A surface that mixes positive charge with exposed hydrophobic patches sets a binder two tasks. It must accommodate long, flexible arginines and lysines, and it must cover greasy side chains without stranding polar groups away from water. Here that surface belongs to LipB, a lipoyl(octanoyl) transferase from Alphaproteobacteria, and the binder is a nanobody. All the structures and binding effects described come from computation, and none was measured in a laboratory.

Target sequence: MFWPAAGSAPVEWVVAEGLLGYDEAVAEMERRAGLIADGLAPERVWLVEHPPLYTAGTSAKDEDLIAPERFPVHRSGRGGQYTYHGPGQRVAYVMLDLKRREPDLRRFVAALEAWLIDTLDAFNVRGERREDRVGVWVRRPEKAPDAEDKIAAIGIRVRRWVSFHGISLNVEPDLAHFSGIVPCG

Starting nanobody: EVQLAESGGGLVEPGGSLRLSCAASGRTSGIDDMGWGRQAPGKQRELVATIFSDGDTYYVDSVKGRFTISRDNAKNTVYLQMNSLKPEDTAVYYCNAINDRGSGIQLSSWGQGTQVTVSS

Residues are numbered sequentially along each chain, without an antibody numbering scheme. Mutations are always in the nanobody, and each variant is compared with the reference, the best design so far.

In the starting model, the nanobody's CDR2 loop faces the target's Lys99, Arg160 and Trp161. CDR3 reaches the target's Leu105, Arg157, Val158 and Trp161, while the framework residues Leu47 and Trp110 rest against its Pro103.

## Y58E and S109A

With Y58E in CDR2 and S109A in CDR3, the nanobody is predicted to bind worse. Its Tyr58 packs against the target's Lys99 in the reference, whereas Ser109 has no steady partner. Glutamate trades an aromatic surface for a negative charge, but the variant has no reliable docked position to show what that charge does.

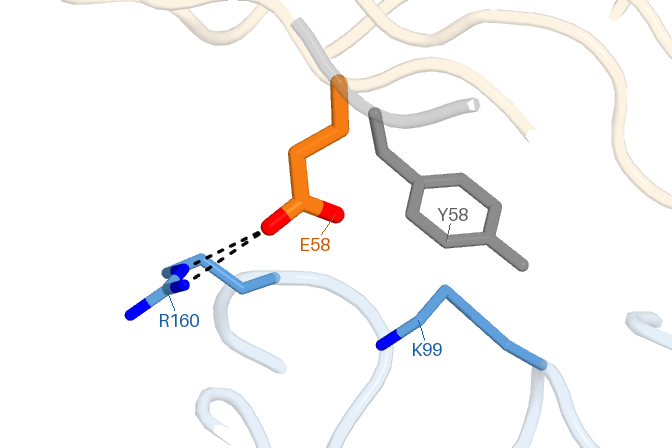
Y58E near the target's Lys99 and Arg160, with the old side chain in gray, the new one in orange and target residues in blue. Throughout, dashed lines are the polar contacts of just the one model drawn; the description keeps to bonds found in a majority of the models.

## G30S, N99A and Q106H

Combining G30S, N99A and Q106H makes predicted binding far worse. Of the replaced residues, only Gln106 steadily engages the target, packing on Arg157 and Val158 and hydrogen bonding to the Val158 backbone. A shorter, stiffer histidine may miss that bond, though the model cannot place this variant with confidence.

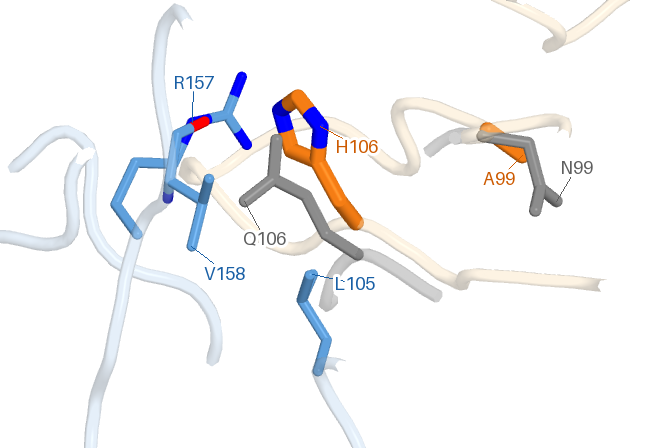
Q106H and N99A laid onto the reference pose, with the target's Leu105, Arg157 and Val158.

## D56G and S103Y

The D56G and S103Y variant is predicted to bind worse. Glycine removes Asp56's salt bridge to the target's Arg160, and tyrosine adds bulk where Ser103 only grazes the target's Thr58, Ser59 and Gly79. The docking is too uncertain to say which matters.

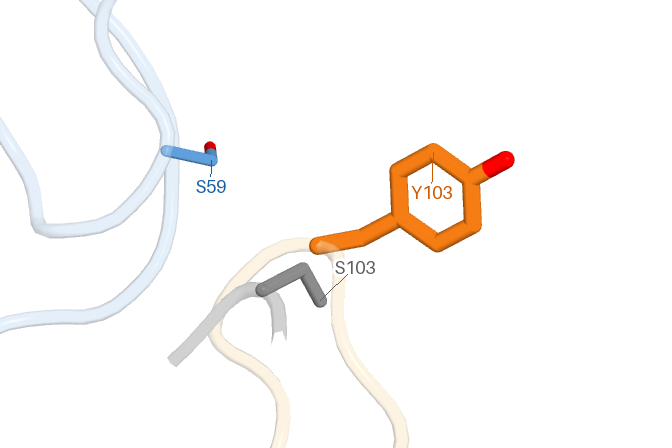
S103Y laid onto the reference pose, near the target's Ser59.

## D54V and I98F

D54V with I98F is expected to bind much worse. The nanobody's Asp54 forms a salt bridge with the target's Arg160, and its Ile98 packs on the target's Trp161. Valine lacks the charge and phenylalanine may be too bulky, but no dependable complex emerges to test either idea.

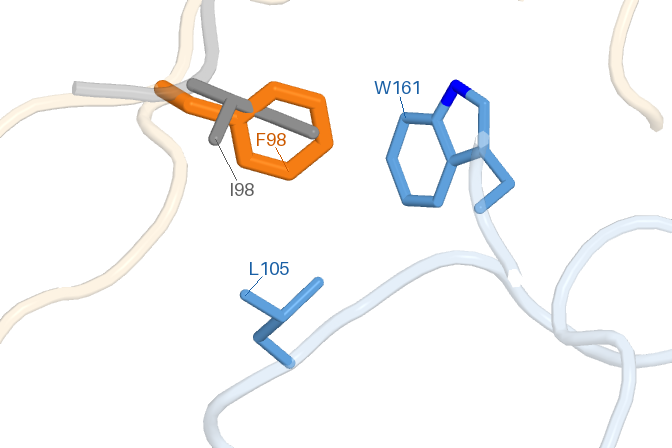
I98F laid onto the reference pose, beside the target's Leu105 and Trp161.

## I98V, S103T and Q106Y

Together, I98V, S103T and Q106Y are predicted to bind far worse, with no settled pose. Valine trims the side chain lying on the target's Trp161, and threonine alters a marginal contact. Tyrosine replaces the glutamine amide that bonds to the target's Val158 backbone, and its ring may struggle to reproduce that geometry.

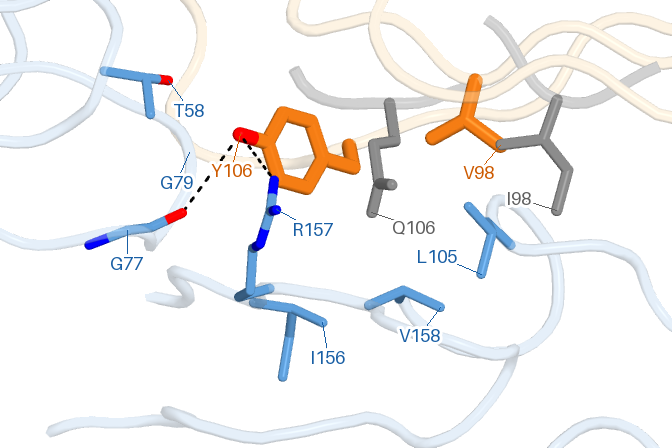
Q106Y and I98V with target residues including Leu105, Ile156, Arg157 and Val158.

## Y58H and S108G

For Y58H plus S108G, the prediction is much worse binding. Histidine shrinks the ring that meets the target's Lys99, while glycine removes the side chain packed on its Leu105. Lost packing and a looser CDR3 are plausible causes, although the variant's placement is unreliable.

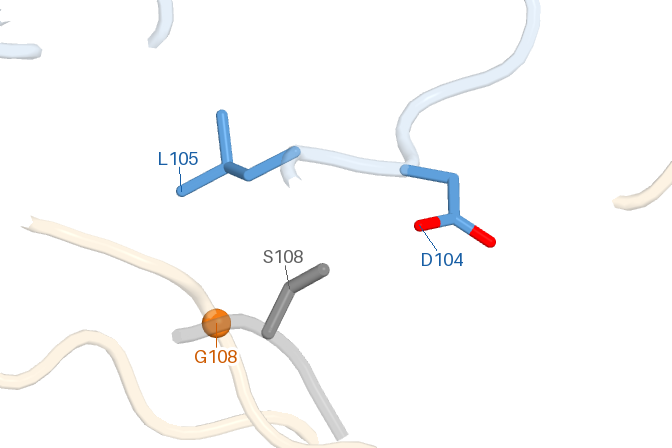
S108G beside the target's Asp104 and Leu105.

## T50R and D54E

A nanobody carrying T50R and D54E is predicted to bind far worse. In the reference, Thr50 hydrogen bonds to the target's Trp161 and Asp54 pairs with its Arg160. Glutamate preserves the charge, whereas arginine brings a long, positive side chain toward an already basic surface. Crowding or repulsion could follow, but there is no trustworthy pose to check.

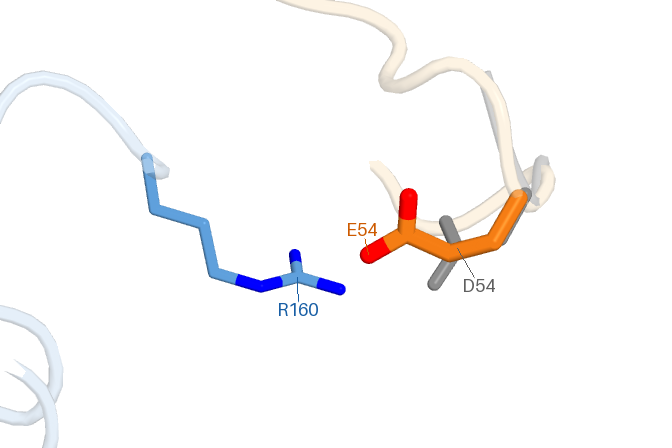
D54E laid onto the reference pose, next to the target's Arg160.

## D54T and S108T

The variant with D54T and S108T is predicted to bind better and becomes the reference. Where Ser108 only packs on the target's Leu105, Thr108 also packs on its Asp104 and Trp161, and hydrogen bonds to Asp104 and the Leu105 backbone. Threonine keeps the hydroxyl and adds a methyl, which plausibly suits a spot that is part polar, part greasy.

Thr54 has no steady contact, Asp56 also loses its salt bridge to the target's Arg160, and Asn96 leaves the target's Trp161. Those interactions appear dispensable in this design.

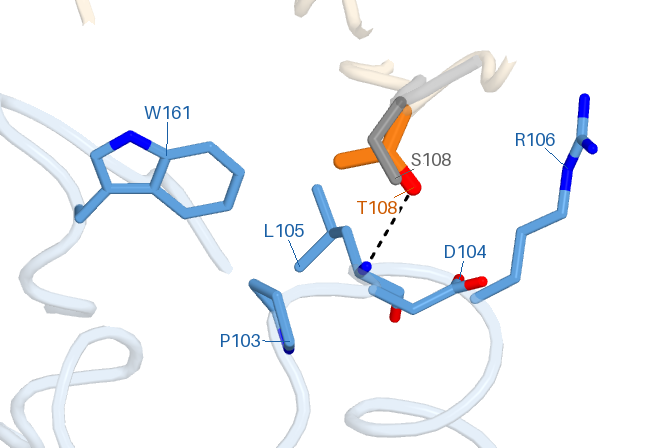
S108T among the target's Pro103, Asp104, Leu105, Arg106 and Trp161.

## D32N and I98V

Adding D32N and I98V leads to far worse predicted binding and no convincing complex. Asparagine neutralizes a CDR1 aspartate that just brushes the target's Arg157, and valine again shortens Ile98 against the target's Trp161. The repeated result casts suspicion on I98V, though other mutations accompany it both times.

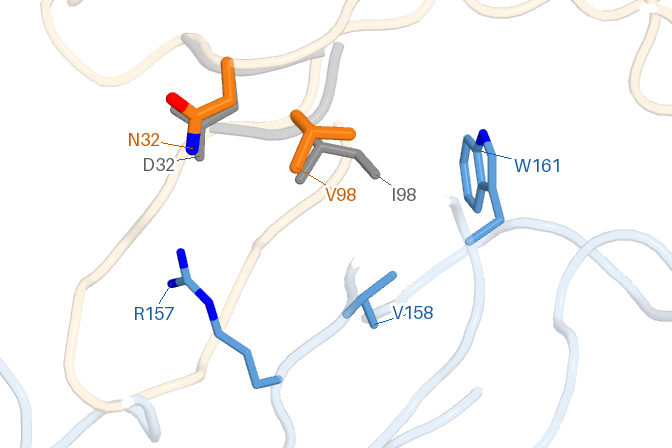
I98V and D32N laid onto the reference pose, with the target's Arg157, Val158 and Trp161.

## R101E and S103D

R101E and S103D together are predicted to bind better, and both carry forward. The nanobody's Arg101 has no steady partner, but Glu101 forms a salt bridge with the target's Arg106. Asp103 makes no lasting contact, giving up serine's faint touch on the target's Ser59 and Gly80. A more negative CDR3 probably suits this basic site.

Elsewhere in the loop, Ile98 gains packing on the target's Leu105, Ile105 reaches its Val109, and Gln106 pairs backbone to backbone with its Ile156. Thr108 stops packing on the target's Asp104 but keeps the hydrogen bond.

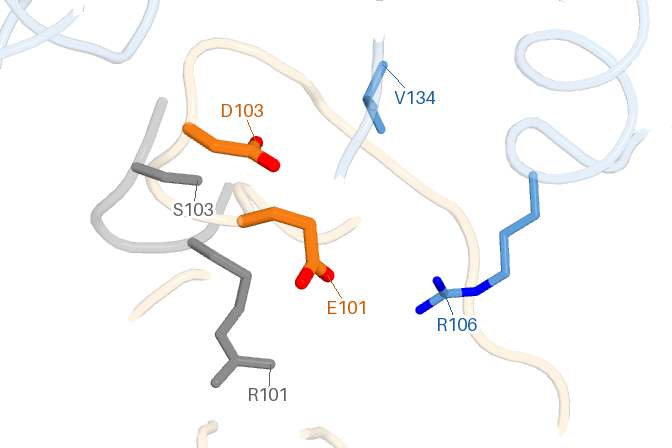
S103D and R101E, with the old binder laid onto the new pose, near the target's Arg106 and Val134.

## T50I, Q106E and T108H

Introducing T50I, Q106E and T108H gives much worse predicted binding. Isoleucine cannot keep Thr50's hydrogen bond to the target's Trp161. Glutamate lacks the amide donor that Gln106 can offer the target's Val158 backbone, and histidine may not fit Thr108's place by the target's Asp104 and Leu105. With the docking unresolved, the blame cannot be divided.

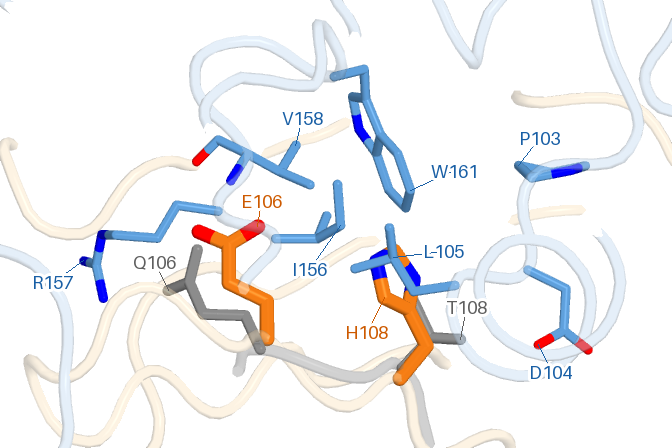
T108H and Q106E laid onto the reference pose, with target residues including Asp104, Leu105, Val158 and Trp161.

## F52W and L107E

With F52W and L107E, the design is predicted to bind far worse. The binder shifts, and Trp52 packs on the target's Arg159 in place of Phe52's partners, Arg160 and Trp161. Glu107 gains a salt bridge to the target's Arg106 but gives up leucine's packing on Leu105, Arg106 and Val109.

Also lost are Thr50's hydrogen bond to the target's Trp161, Ile98's packing on its Leu105 and Asp100's salt bridge to its Arg157. A new ion pair seems poor compensation for so much disruption.

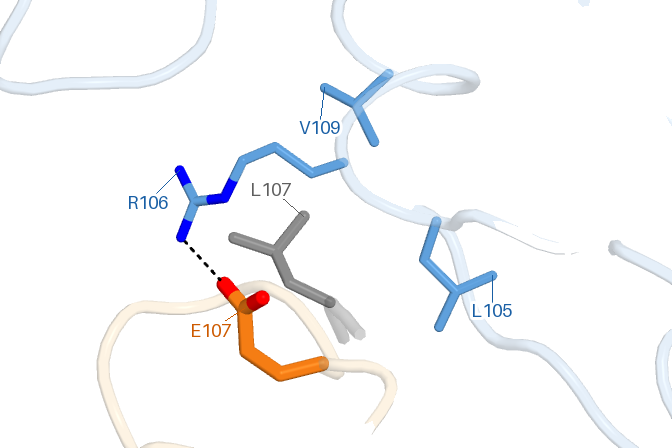
L107E beside the target's Leu105, Arg106 and Val109.

## D103H and G104P

The D103H and G104P pair is expected to bind worse. His103 only skims the target's Gly79 and Gly80. Pro104 makes a backbone hydrogen bond with the target's Ile156, which Gly104 merely grazes, while the nanobody's Gly102 and Trp110 gain bonds to the target backbone.

However, Gln106 loses its own pairing with Ile156, and both Ile98 and Leu107 come off the target's Leu105. Proline's rigidity may reshape the loop at the expense of that packing.

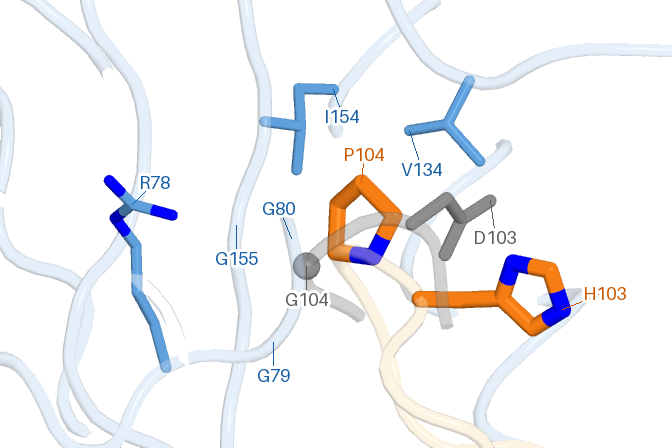
G104P and D103H near target residues including Arg78, Gly79, Gly80 and Gly155.

## Y58E, I105L and S109A

This time Y58E and S109A come with I105L, and the variant is predicted to bind better, making it the reference. Tyr58's packing on the target's Lys99 gives way to Glu58 packing and forming a salt bridge with its Arg160. The nanobody's Leu105 touches only the target's Val134, where isoleucine also meets Val109 and Ile156. Ala109 drops a faint contact with the target's Arg106.

Trp110 regains a hydrogen bond to the target's Pro103 backbone, while Thr50 and Phe52 stop packing on its Trp161. The salt bridge may help, but Y58E and S109A fare worse in the starting design, so any benefit seems to depend on I105L or the mutations adopted since.

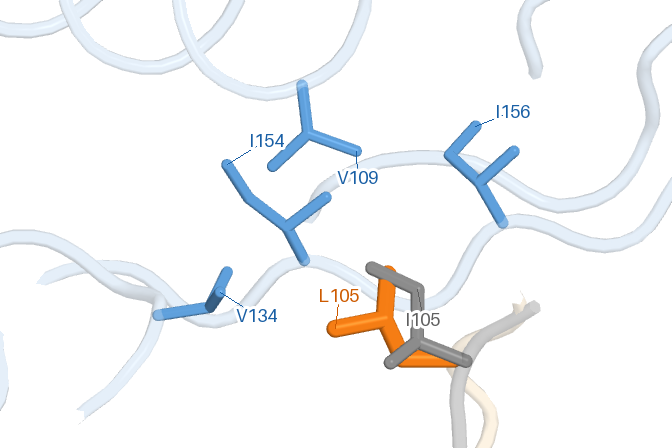
I105L among the target's Val109, Val134, Ile154 and Ile156.

## I98G and T108D

Predicted binding is far worse with I98G and T108D, and the model finds no firm arrangement. Glycine strips away Ile98's packing on the target's Leu105, Val158 and Trp161. Aspartate puts a negative charge where Thr108 bonds to the target's Asp104. A cavity and like-charge repulsion are both reasonable suspects.

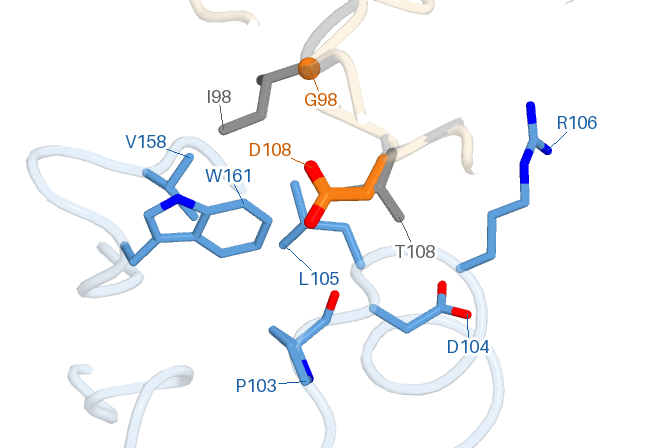
I98G and T108D laid onto the reference pose, with target residues including Asp104, Leu105, Val158 and Trp161.

## E58D and T108Y

E58D combined with T108Y is predicted to bind much worse. Aspartate retains Glu58's charge but may fall short of the target's Arg160. Tyrosine is probably too large for Thr108's niche between the target's Asp104, Leu105 and Trp161. Both remain guesses, since the variant does not dock convincingly.

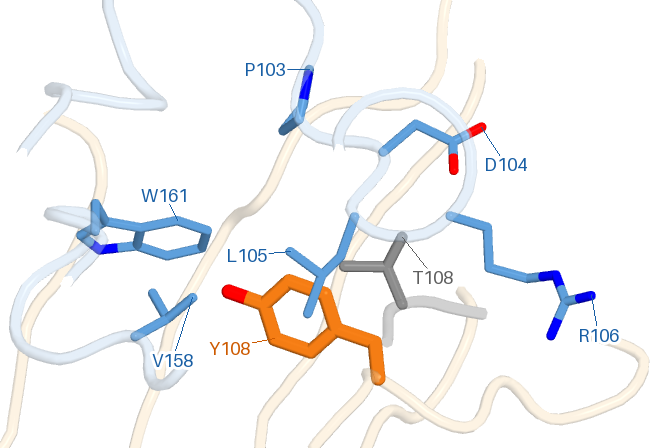
T108Y with target residues including Asp104, Leu105, Arg106 and Trp161.

## E101Y and L107I

The variant bearing E101Y and L107I is expected to bind far worse. Glu101 by now only brushes the target's Arg106, and Tyr101 finds no steady partner. Ile107 scarcely reaches the target's Leu105 and Arg106, whereas leucine packs on both and on Val109.

The binder moves, Ile98 leaves the target's Val158, and Gly104 and Gln106 lose their backbone bonds to its Ile156. Side-chain branching may matter at position 107, though the lost charge at 101 could also contribute.

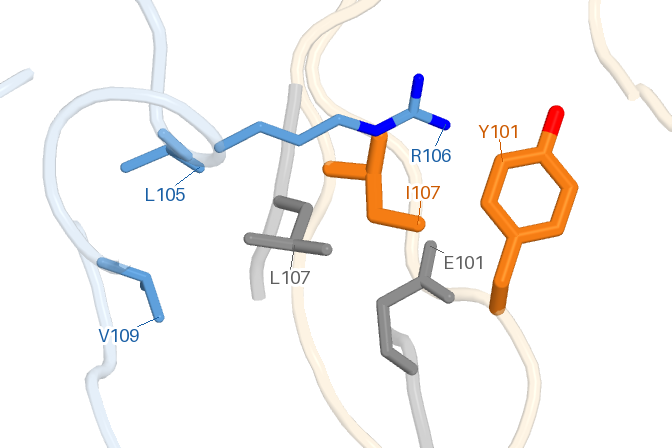
L107I and E101Y with the target's Leu105, Arg106 and Val109.

## E58R and D103S

E58R with D103S yields far worse predicted binding and no credible pose. Arginine replaces Glu58's salt bridge with a like charge facing the target's Arg160. Serine removes an acid that lightly touches the target's Arg78, Gly79, Gly80 and nearby residues. Both make the nanobody more positive, which probably suits this site poorly.

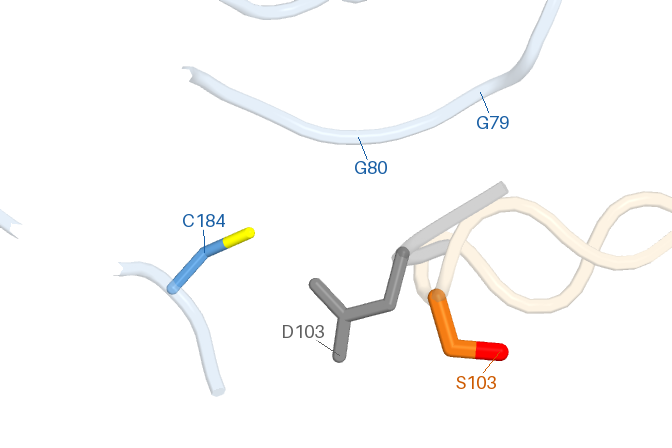
D103S laid onto the reference pose, near the target's Gly79, Gly80 and Cys184.

## What this target wants

The best design carries D54T, Y58E, R101E, S103D, I105L, S108T and S109A. It is predicted to bind far better than the start, with a confidently modelled interface.

Final nanobody: EVQLAESGGGLVEPGGSLRLSCAASGRTSGIDDMGWGRQAPGKQRELVATIFSTGDTEYVDSVKGRFTISRDNAKNTVYLQMNSLKPEDTAVYYCNAINDEGDGLQLTAWGQGTQVTVSS

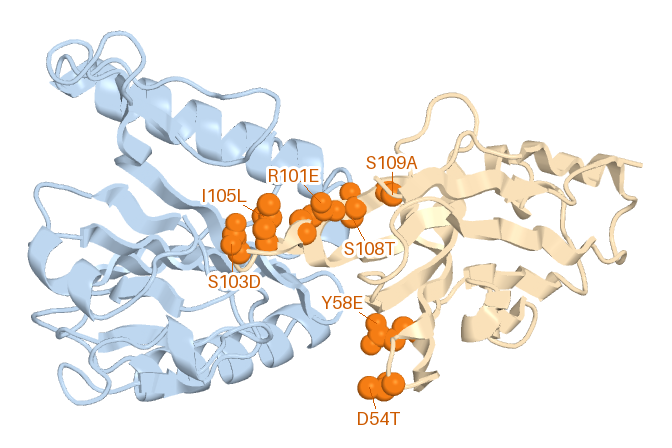
The whole final complex, with the target in pale blue, the binder in pale orange and side chains that differ from the start as orange spheres.

Because the mutations come in groups, single-position preferences are inferences. The predictions favor a closely fitted hydrophobic center: the nanobody's Ile98 on the target's Leu105, Val158 and Trp161, its Leu107 on the target's Leu105, Arg106 and Val109, and an aliphatic residue at 105 on the target's Val134. Framework Leu47 and Trp110 cover the target's Pro103.

They also favor well-placed hydrogen bonds. Small threonines at nanobody positions 50 and 108 engage the target's Trp161 and its Asp104 and Leu105, respectively. Gly104 and Gln106 pair with the target's Ile156 backbone, and Gln106 also bonds to Val158.

Around this center, the models prefer acids: the nanobody's Glu58 joins Phe52 at the target's Arg160, Asp100 meets its Arg157, and Glu101 and Asp103 add negative charge without steady contacts in the final complex. The predictions argue against adding arginine to CDR2, resizing Ile98, replacing Gln106 or Leu107, stiffening position 104, or putting a ring at 108. Even acids appear unwelcome at 106, 107 and 108, where they displace close packing or hydrogen bonds.